# Reading the interface between a minibinder and a SnoaL-like protein

The target, a SnoaL-like domain-containing protein from Actinomycetes: MQMSASNAFVEGFADFWKAPSPDRLTDHLHPDVVLVRPLSPPRHGLGAAQREFTRILGLLPDLHGEVDRWSQAGDVVFIEFRLIARLGSEVVEWPVVDRFLLRGDKAVERVSYFDSLPLLIKVVKHPSAWRGWLTTMRSRA

The starting minibinder, 76 residues long: PSIEEIVEMLMEEYKEEPRIFFQMFLDRGLSADQTIEIWAFGFFNEQYEAGKVSDEEEFKRFMRARLREVHEELQQ

Structure prediction before any mutation:
Amino acid sequence: MQMSASNAFVEGFADFWKAPSPDRLTDHLHPDVVLVRPLSPPRHGLGAAQREFTRILGLLPDLHGEVDRWSQAGDVVFIEFRLIARLGSEVVEWPVVDRFLLRGDKAVERVSYFDSLPLLIKVVKHPSAWRGWLTTMRSRA
Amino acid sequence: PSIEEIVEMLMEEYKEEPRIFFQMFLDRGLSADQTIEIWAFGFFNEQYEAGKVSDEEEFKRFMRARLREVHEELQQ
Repeated sequence: MQMSASNAFVEGFADFWKAPSPDRLTDHLHPDVVLVRPLSPPRHGLGAAQREFTRILGLLPDLHGEVDRWSQAGDVVFIEFRLIARLGSEVVEWPVVDRFLLRGDKAVERVSYFDSLPLLIKVVKHPSAWRGWLTTMRSRA
Repeated sequence: PSIEEIVEMLMEEYKEEPRIFFQMFLDRGLSADQTIEIWAFGFFNEQYEAGKVSDEEEFKRFMRARLREVHEELQQ
């Protein structure tokens, strides 16, 4: 008997966020994936996802996540988790819900939901990091 | 250098970034005054931690004036 695709996907998501890296995205995202989040235009394709994630890890090298709960509605999986990182000397933590649309065992769409204002306020307090952050927000990466 | 000179150097170094982030705050419903205060605080804090500025009120006075110019430009 196989575990459901949603359950296996969530286990992989949790494992990914314990030690995230751009290379590990290939196991979970479809090559034509569409990624949507606050503070960014939509990103299309696995290559764009890996480039964006590389930039984010450059800004937040200790970024990691803790899954709190998840649910499923057909091929759609919602995962509630907390992202944790250091920004300068400050530890930041913010709650996120990711909505994934699955095709088989991989996501073809992820929409991320979180409050961007508290994060923006933290970013603005560190002017020396602004150019790096703006790269993650631009339409062409 | 004087505090005014430091503010001018920062505005030259950060030409486009304030305009982009300023607009992001305005788009999210902060007032111009709230946005200017957050920006002035961020610039002051970094200069203070670097030991370059100690007079918060004088620094913020010059910085607010420059950031208000950015706001006026964005209203066009």

The site is mostly helical. The target's Leu117, Leu120, Ile121, Val123, Val124, Pro127, Trp130, Leu134 and Met137 form a hydrophobic surface, accompanied by polar Ser116, Lys125, Ser128 and Arg131. The binder meets it mainly with helices 2 and 3. All structures and outcomes here come from computation, and none has been checked at the bench.

## 1. F25L

What does F25L do in helix 2? Predicted affinity rises over the start, and this candidate becomes the running best. Phe25 lies against the target's Leu117, Leu120, Ile121 and Val124, while leucine keeps only Leu120 and Val124. The smaller side chain may fit more comfortably, though the contacts alone don't explain the gain.

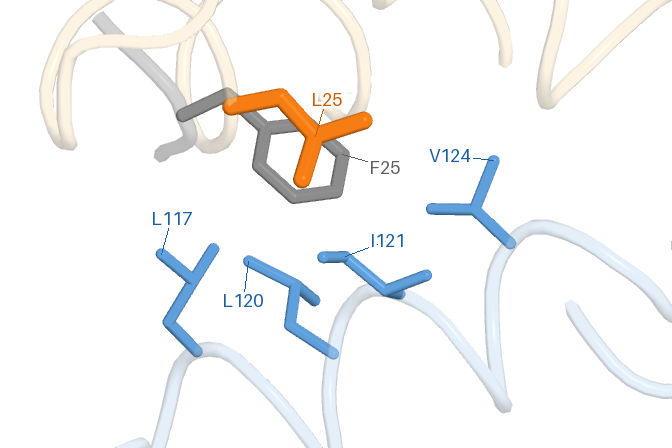
F25L, with the old side chain in gray, the new one in orange, and target Leu117, Leu120, Ile121 and Val124 in blue. The close-ups each come from a single predicted structure, whose polar contacts are dashed; only those that persist from model to model count as bonds in the text.

## 2. F21R

And F21R, one turn earlier? This candidate is expected to be a far weaker binder. Phe21 nestles among the target's Leu120, Val123, Val124, Trp130 and Leu134; with arginine, the binder cannot be placed reliably. Burying a charge among these hydrophobic groups is probably too costly, and phenylalanine stays.

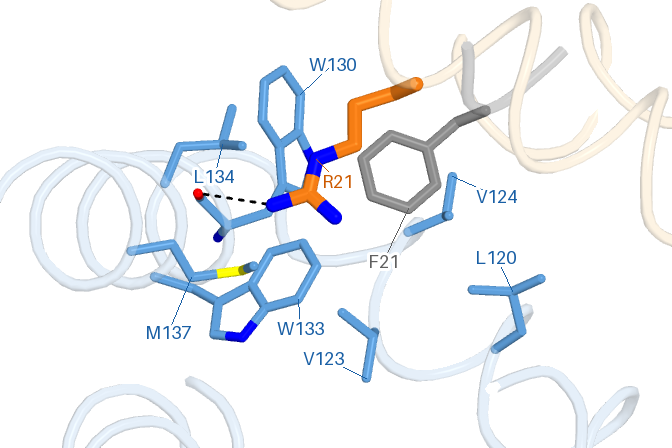
F21R among target Leu120, Val123, Val124, Trp130, Trp133, Leu134 and Met137.

## 3. E49D

What follows when E49D shortens an acid in helix 3? Predicted affinity hardly moves, so the running best stands. Neither side chain makes a lasting contact with the target, which likely explains the indifference.

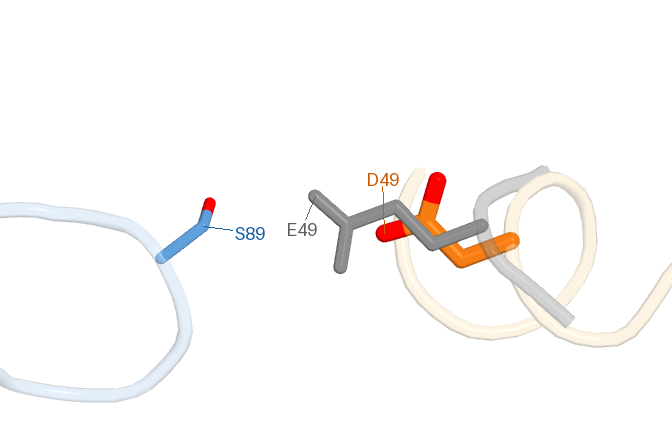
E49D, shown with target Ser89.

## 4. I38V

How does I38V fare, also in helix 3? It is expected to bind about as well, and is not kept. Valine is one carbon smaller but touches the same target residues: Ile121, Val124 and Lys125. The binder's loop residue Leu30 also reaches target Ile121, without evident benefit.

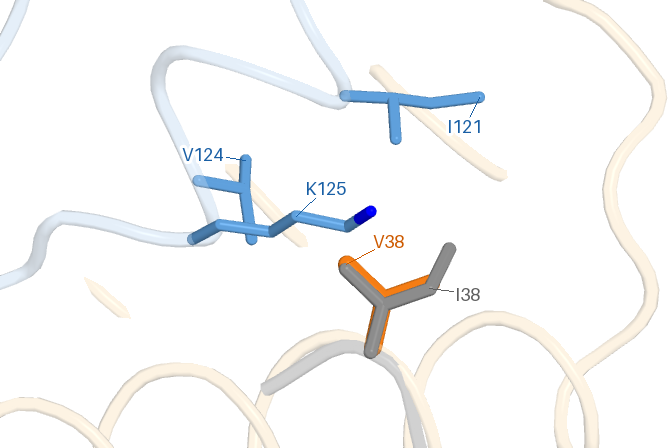
I38V beside target Ile121, Val124 and Lys125.

## 5. E46A

Suppose we make E46A, further along that helix? Predicted affinity falls, so glutamate stays. Glu46 rests on the target's His126, Pro127 and Ser128, hydrogen bonding to the serine's backbone and side chain. Alanine retains only Pro127, and the missing hydrogen bonds are the likely cost. Elsewhere, binder Phe21 gains target Met137, while binder Leu25 loses target Val124.

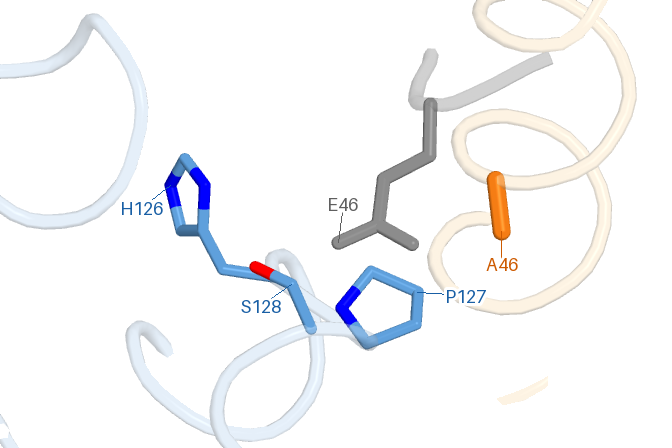
E46A with target His126, Pro127 and Ser128.

## 6. F41D

What if F41D trades a ring for an acid in helix 3? The result is expected to be a stronger binder, and the running best becomes F25L+F41D. Phe41 leans on the target's Lys125, whereas aspartate only grazes it. A negative charge near lysine, or less exposed hydrophobic surface, could help, but no salt bridge is seen.

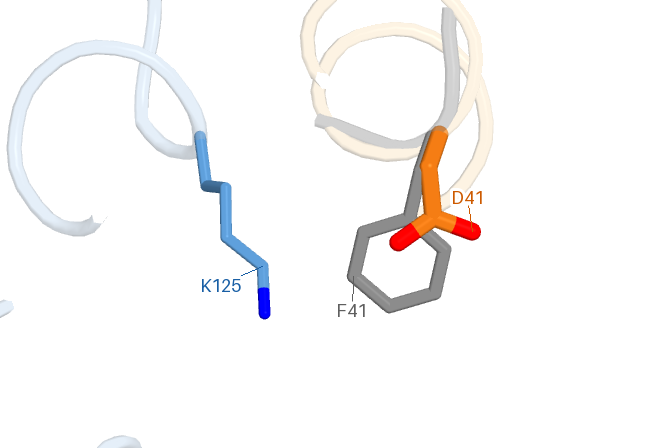
F41D next to target Lys125.

## 7. G42Y

What comes of G42Y, next door? Predicted affinity falls sharply, and the change is dropped. Gly42 just brushes the target's Lys125 and Pro127, and the tyrosine candidate has no dependable bound arrangement. Glycine may allow a close approach that a large ring would block.

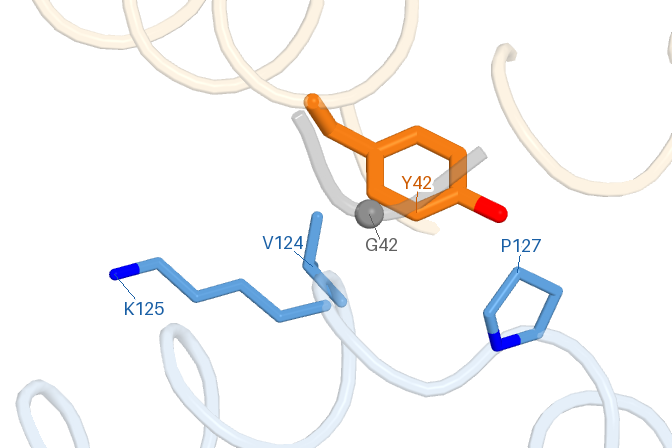
G42Y with target Val124, Lys125 and Pro127.

## 8. R28M

Back in helix 2, what does R28M bring? We get a binder expected to be weaker, so arginine remains. Arg28 hydrogen bonds to the target's Ser116 and lies along Leu117 and Leu120. Methionine touches Ser116 and Leu117 but gives up the hydrogen bond and Leu120, suggesting that a polar tip matters.

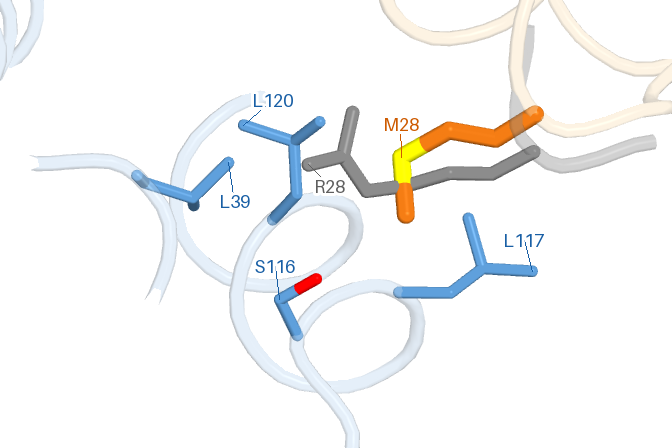
R28M near target Leu39, Ser116, Leu117 and Leu120.

## 9. M24F

How about M24F, in the same helix? Predicted affinity falls, and methionine is retained. Both side chains meet the target's Leu120 and Met137, but in this candidate binder Arg28 loses target Leu117. Perhaps the rigid ring disturbs a fit to which flexible methionine can adapt.

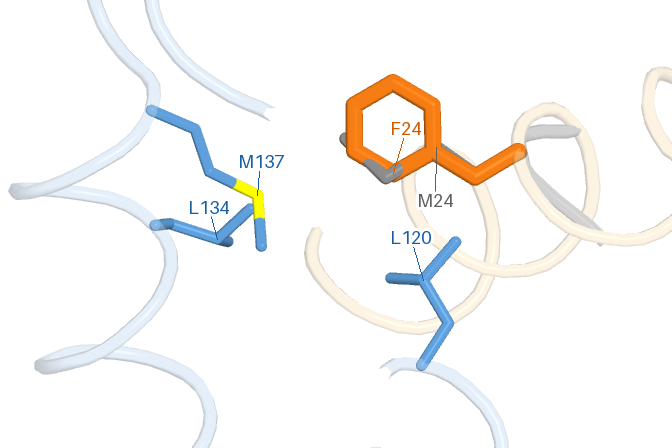
M24F with target Leu120, Leu134 and Met137.

## 10. I20E

What happens when I20E adds a charge to helix 2? Predicted affinity stays about level, and the change is not carried forward. Glutamate preserves isoleucine's contact with target Leu134 and adds a salt bridge to target Arg138. The cost of drawing charges away from water may cancel their attraction.

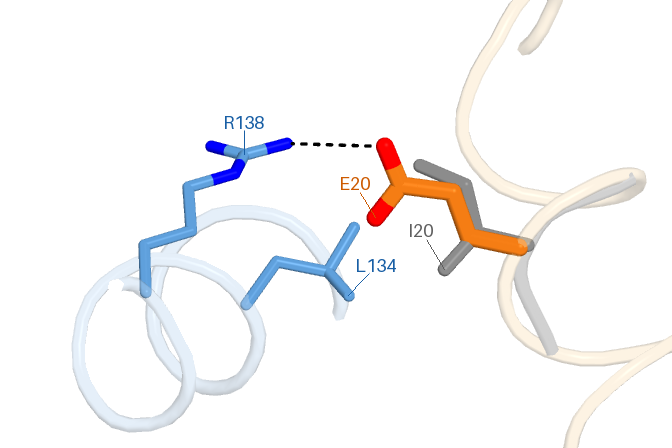
I20E beside target Leu134 and Arg138.

## 11. I38A

Where does I38A leave us? Expected binding is much the same, and isoleucine stays. Of the target's Ile121, Val124 and Lys125, alanine reaches only the lysine, and binder Leu30 loses target Leu117. Together with the valine result, this suggests that bulk at position 38 contributes little overall, despite its contacts.

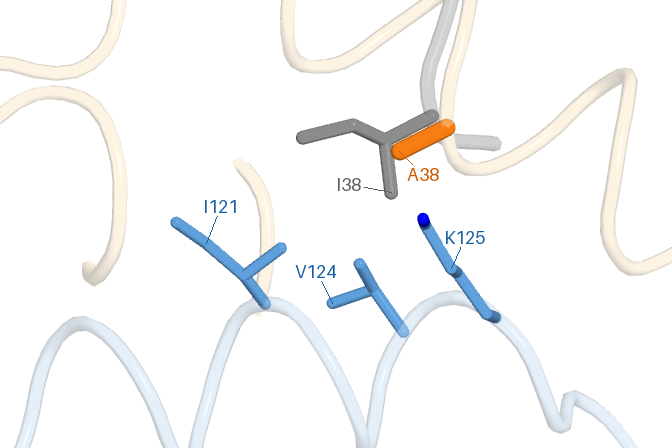
I38A with target Ile121, Val124 and Lys125.

## 12. R28E

What does reversing a charge with R28E do? Predicted affinity falls, leaving the running best as it is. Glutamate keeps target Leu117 but loses Leu120 and the hydrogen bond to Ser116. Uncharged methionine shares those losses, so the negative charge need not be the cause.

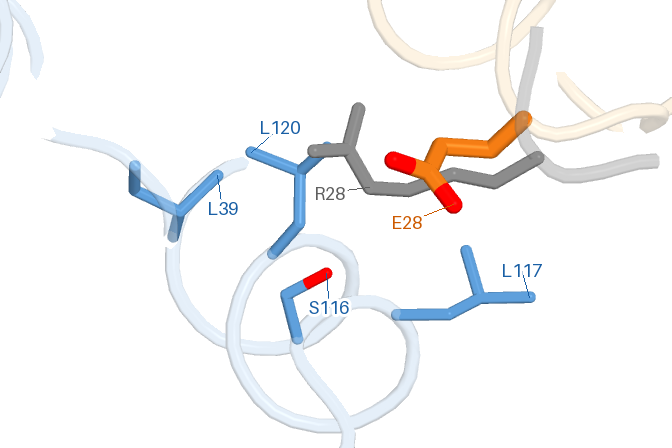
R28E alongside target Leu39, Ser116, Leu117 and Leu120.

## 13. G42D

And if the change is G42D? This candidate is expected to be a much weaker binder and is set aside. Glycine's light touch on target Lys125 and Pro127 again gives way to an uncertain placement. Since an acid and an aromatic fare alike, lack of room is the simplest inference.

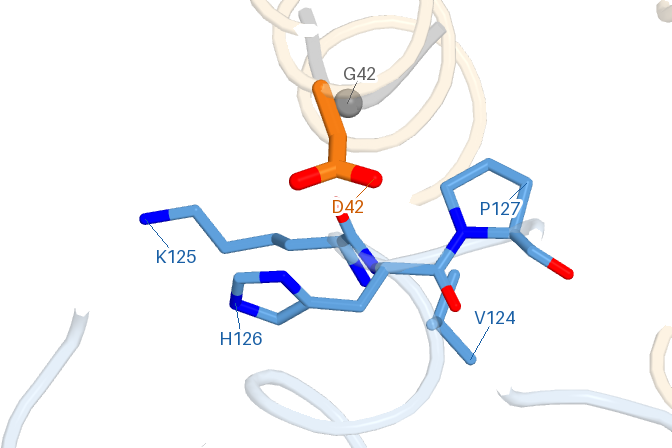
G42D laid onto the earlier design's pose, with target Val124, Lys125, His126 and Pro127.

## 14. E46Y

What should we expect from E46Y? Predicted affinity falls, and Glu46 keeps its place. Tyrosine covers the target's Pro127 and Ser128, but loses His126 and the hydrogen bonds to Ser128, while binder Phe21 picks up target Met137. As with alanine, the likely lesson is that packing cannot replace the carboxylate's hydrogen bonds.

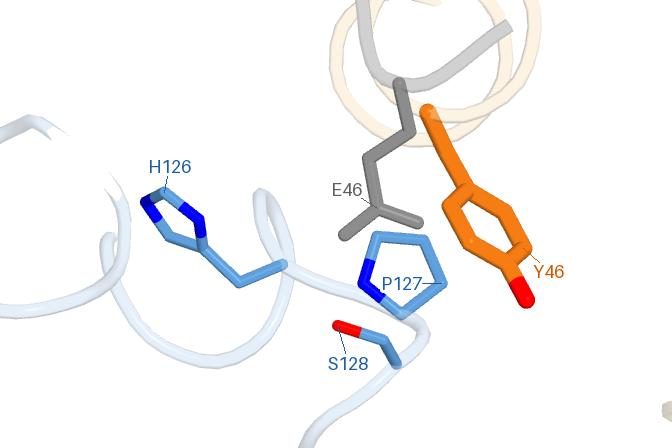
E46Y beside target His126, Pro127 and Ser128.

## 15. R28K

How does R28K compare? Predicted affinity is essentially unchanged, so the running best keeps arginine. Lysine reproduces the hydrogen bond to target Ser116 and the contacts with Leu117 and Leu120. Set beside methionine and glutamate, it suggests that this position suits a long chain ending in a positive hydrogen-bond donor.

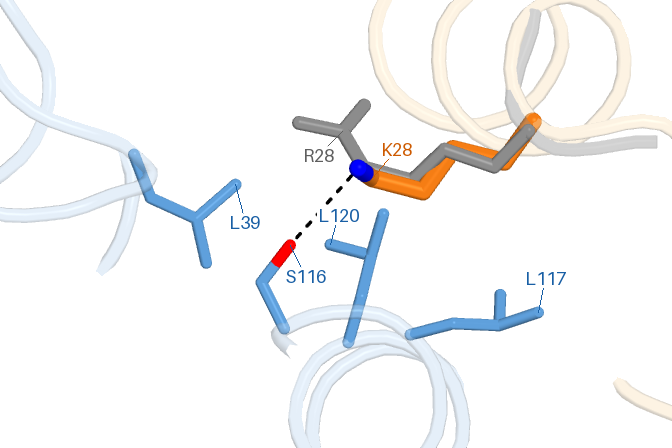
R28K with target Leu39, Ser116, Leu117 and Leu120.

## 16. W39I

What is the effect of W39I in helix 3? Predicted affinity rises greatly, and the change joins the running best. Tryptophan and isoleucine both contact the target's Val124 and Trp130. Around them, binder Tyr14 gains target Ser128, binder Glu17 loses target Leu134, and binder Arg28 loses target Leu120. A compact side chain may let the helices settle better, although these shifts don't account for so large a gain.

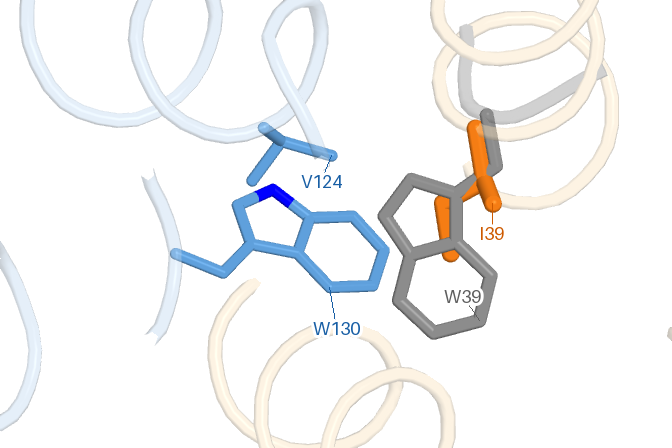
W39I against target Val124 and Trp130.

## What this target wants

The best design overall carries F25L+W39I+F41D. It is expected to be a far stronger binder than the start, and its interface is modelled with confidence.

Its sequence: PSIEEIVEMLMEEYKEEPRIFFQMLLDRGLSADQTIEIIADGFFNEQYEAGKVSDEEEFKRFMRARLREVHEELQQ

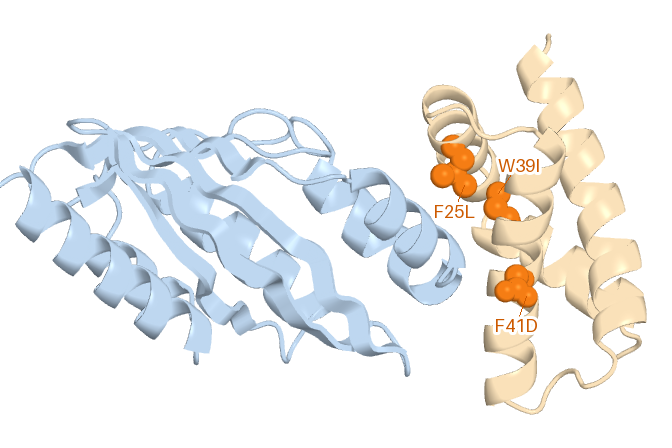
The whole final complex, with the target pale blue, the binder pale orange, and the side chains changed by F25L+W39I+F41D as orange spheres.

The predictions favor a hydrophobic center with carefully sized side chains. On the binder, that means aromatic Phe21, flexible Met24, and aliphatic Leu25 and Ile39, together covering the target's Leu120, Val124, Trp130 and their neighbors. On either side, they favor hydrogen bonds to the target's serines: arginine or lysine at binder position 28 for Ser116, and glutamate at 46 for Ser128.

Binder Tyr14 and Phe43 also cover target Pro127 and Trp130, and binder Glu17 pairs with target Arg131, though no candidate tests these positions. Binder position 41 does better with aspartate than phenylalanine, while 20, 38 and 49 tolerate the changes tried.

The predictions argue most strongly against arginine at binder position 21 and against replacing Gly42. They also disfavor aromatic bulk at 24, 25 and 39, and side chains at 28 or 46 that give up the hydrogen bonds.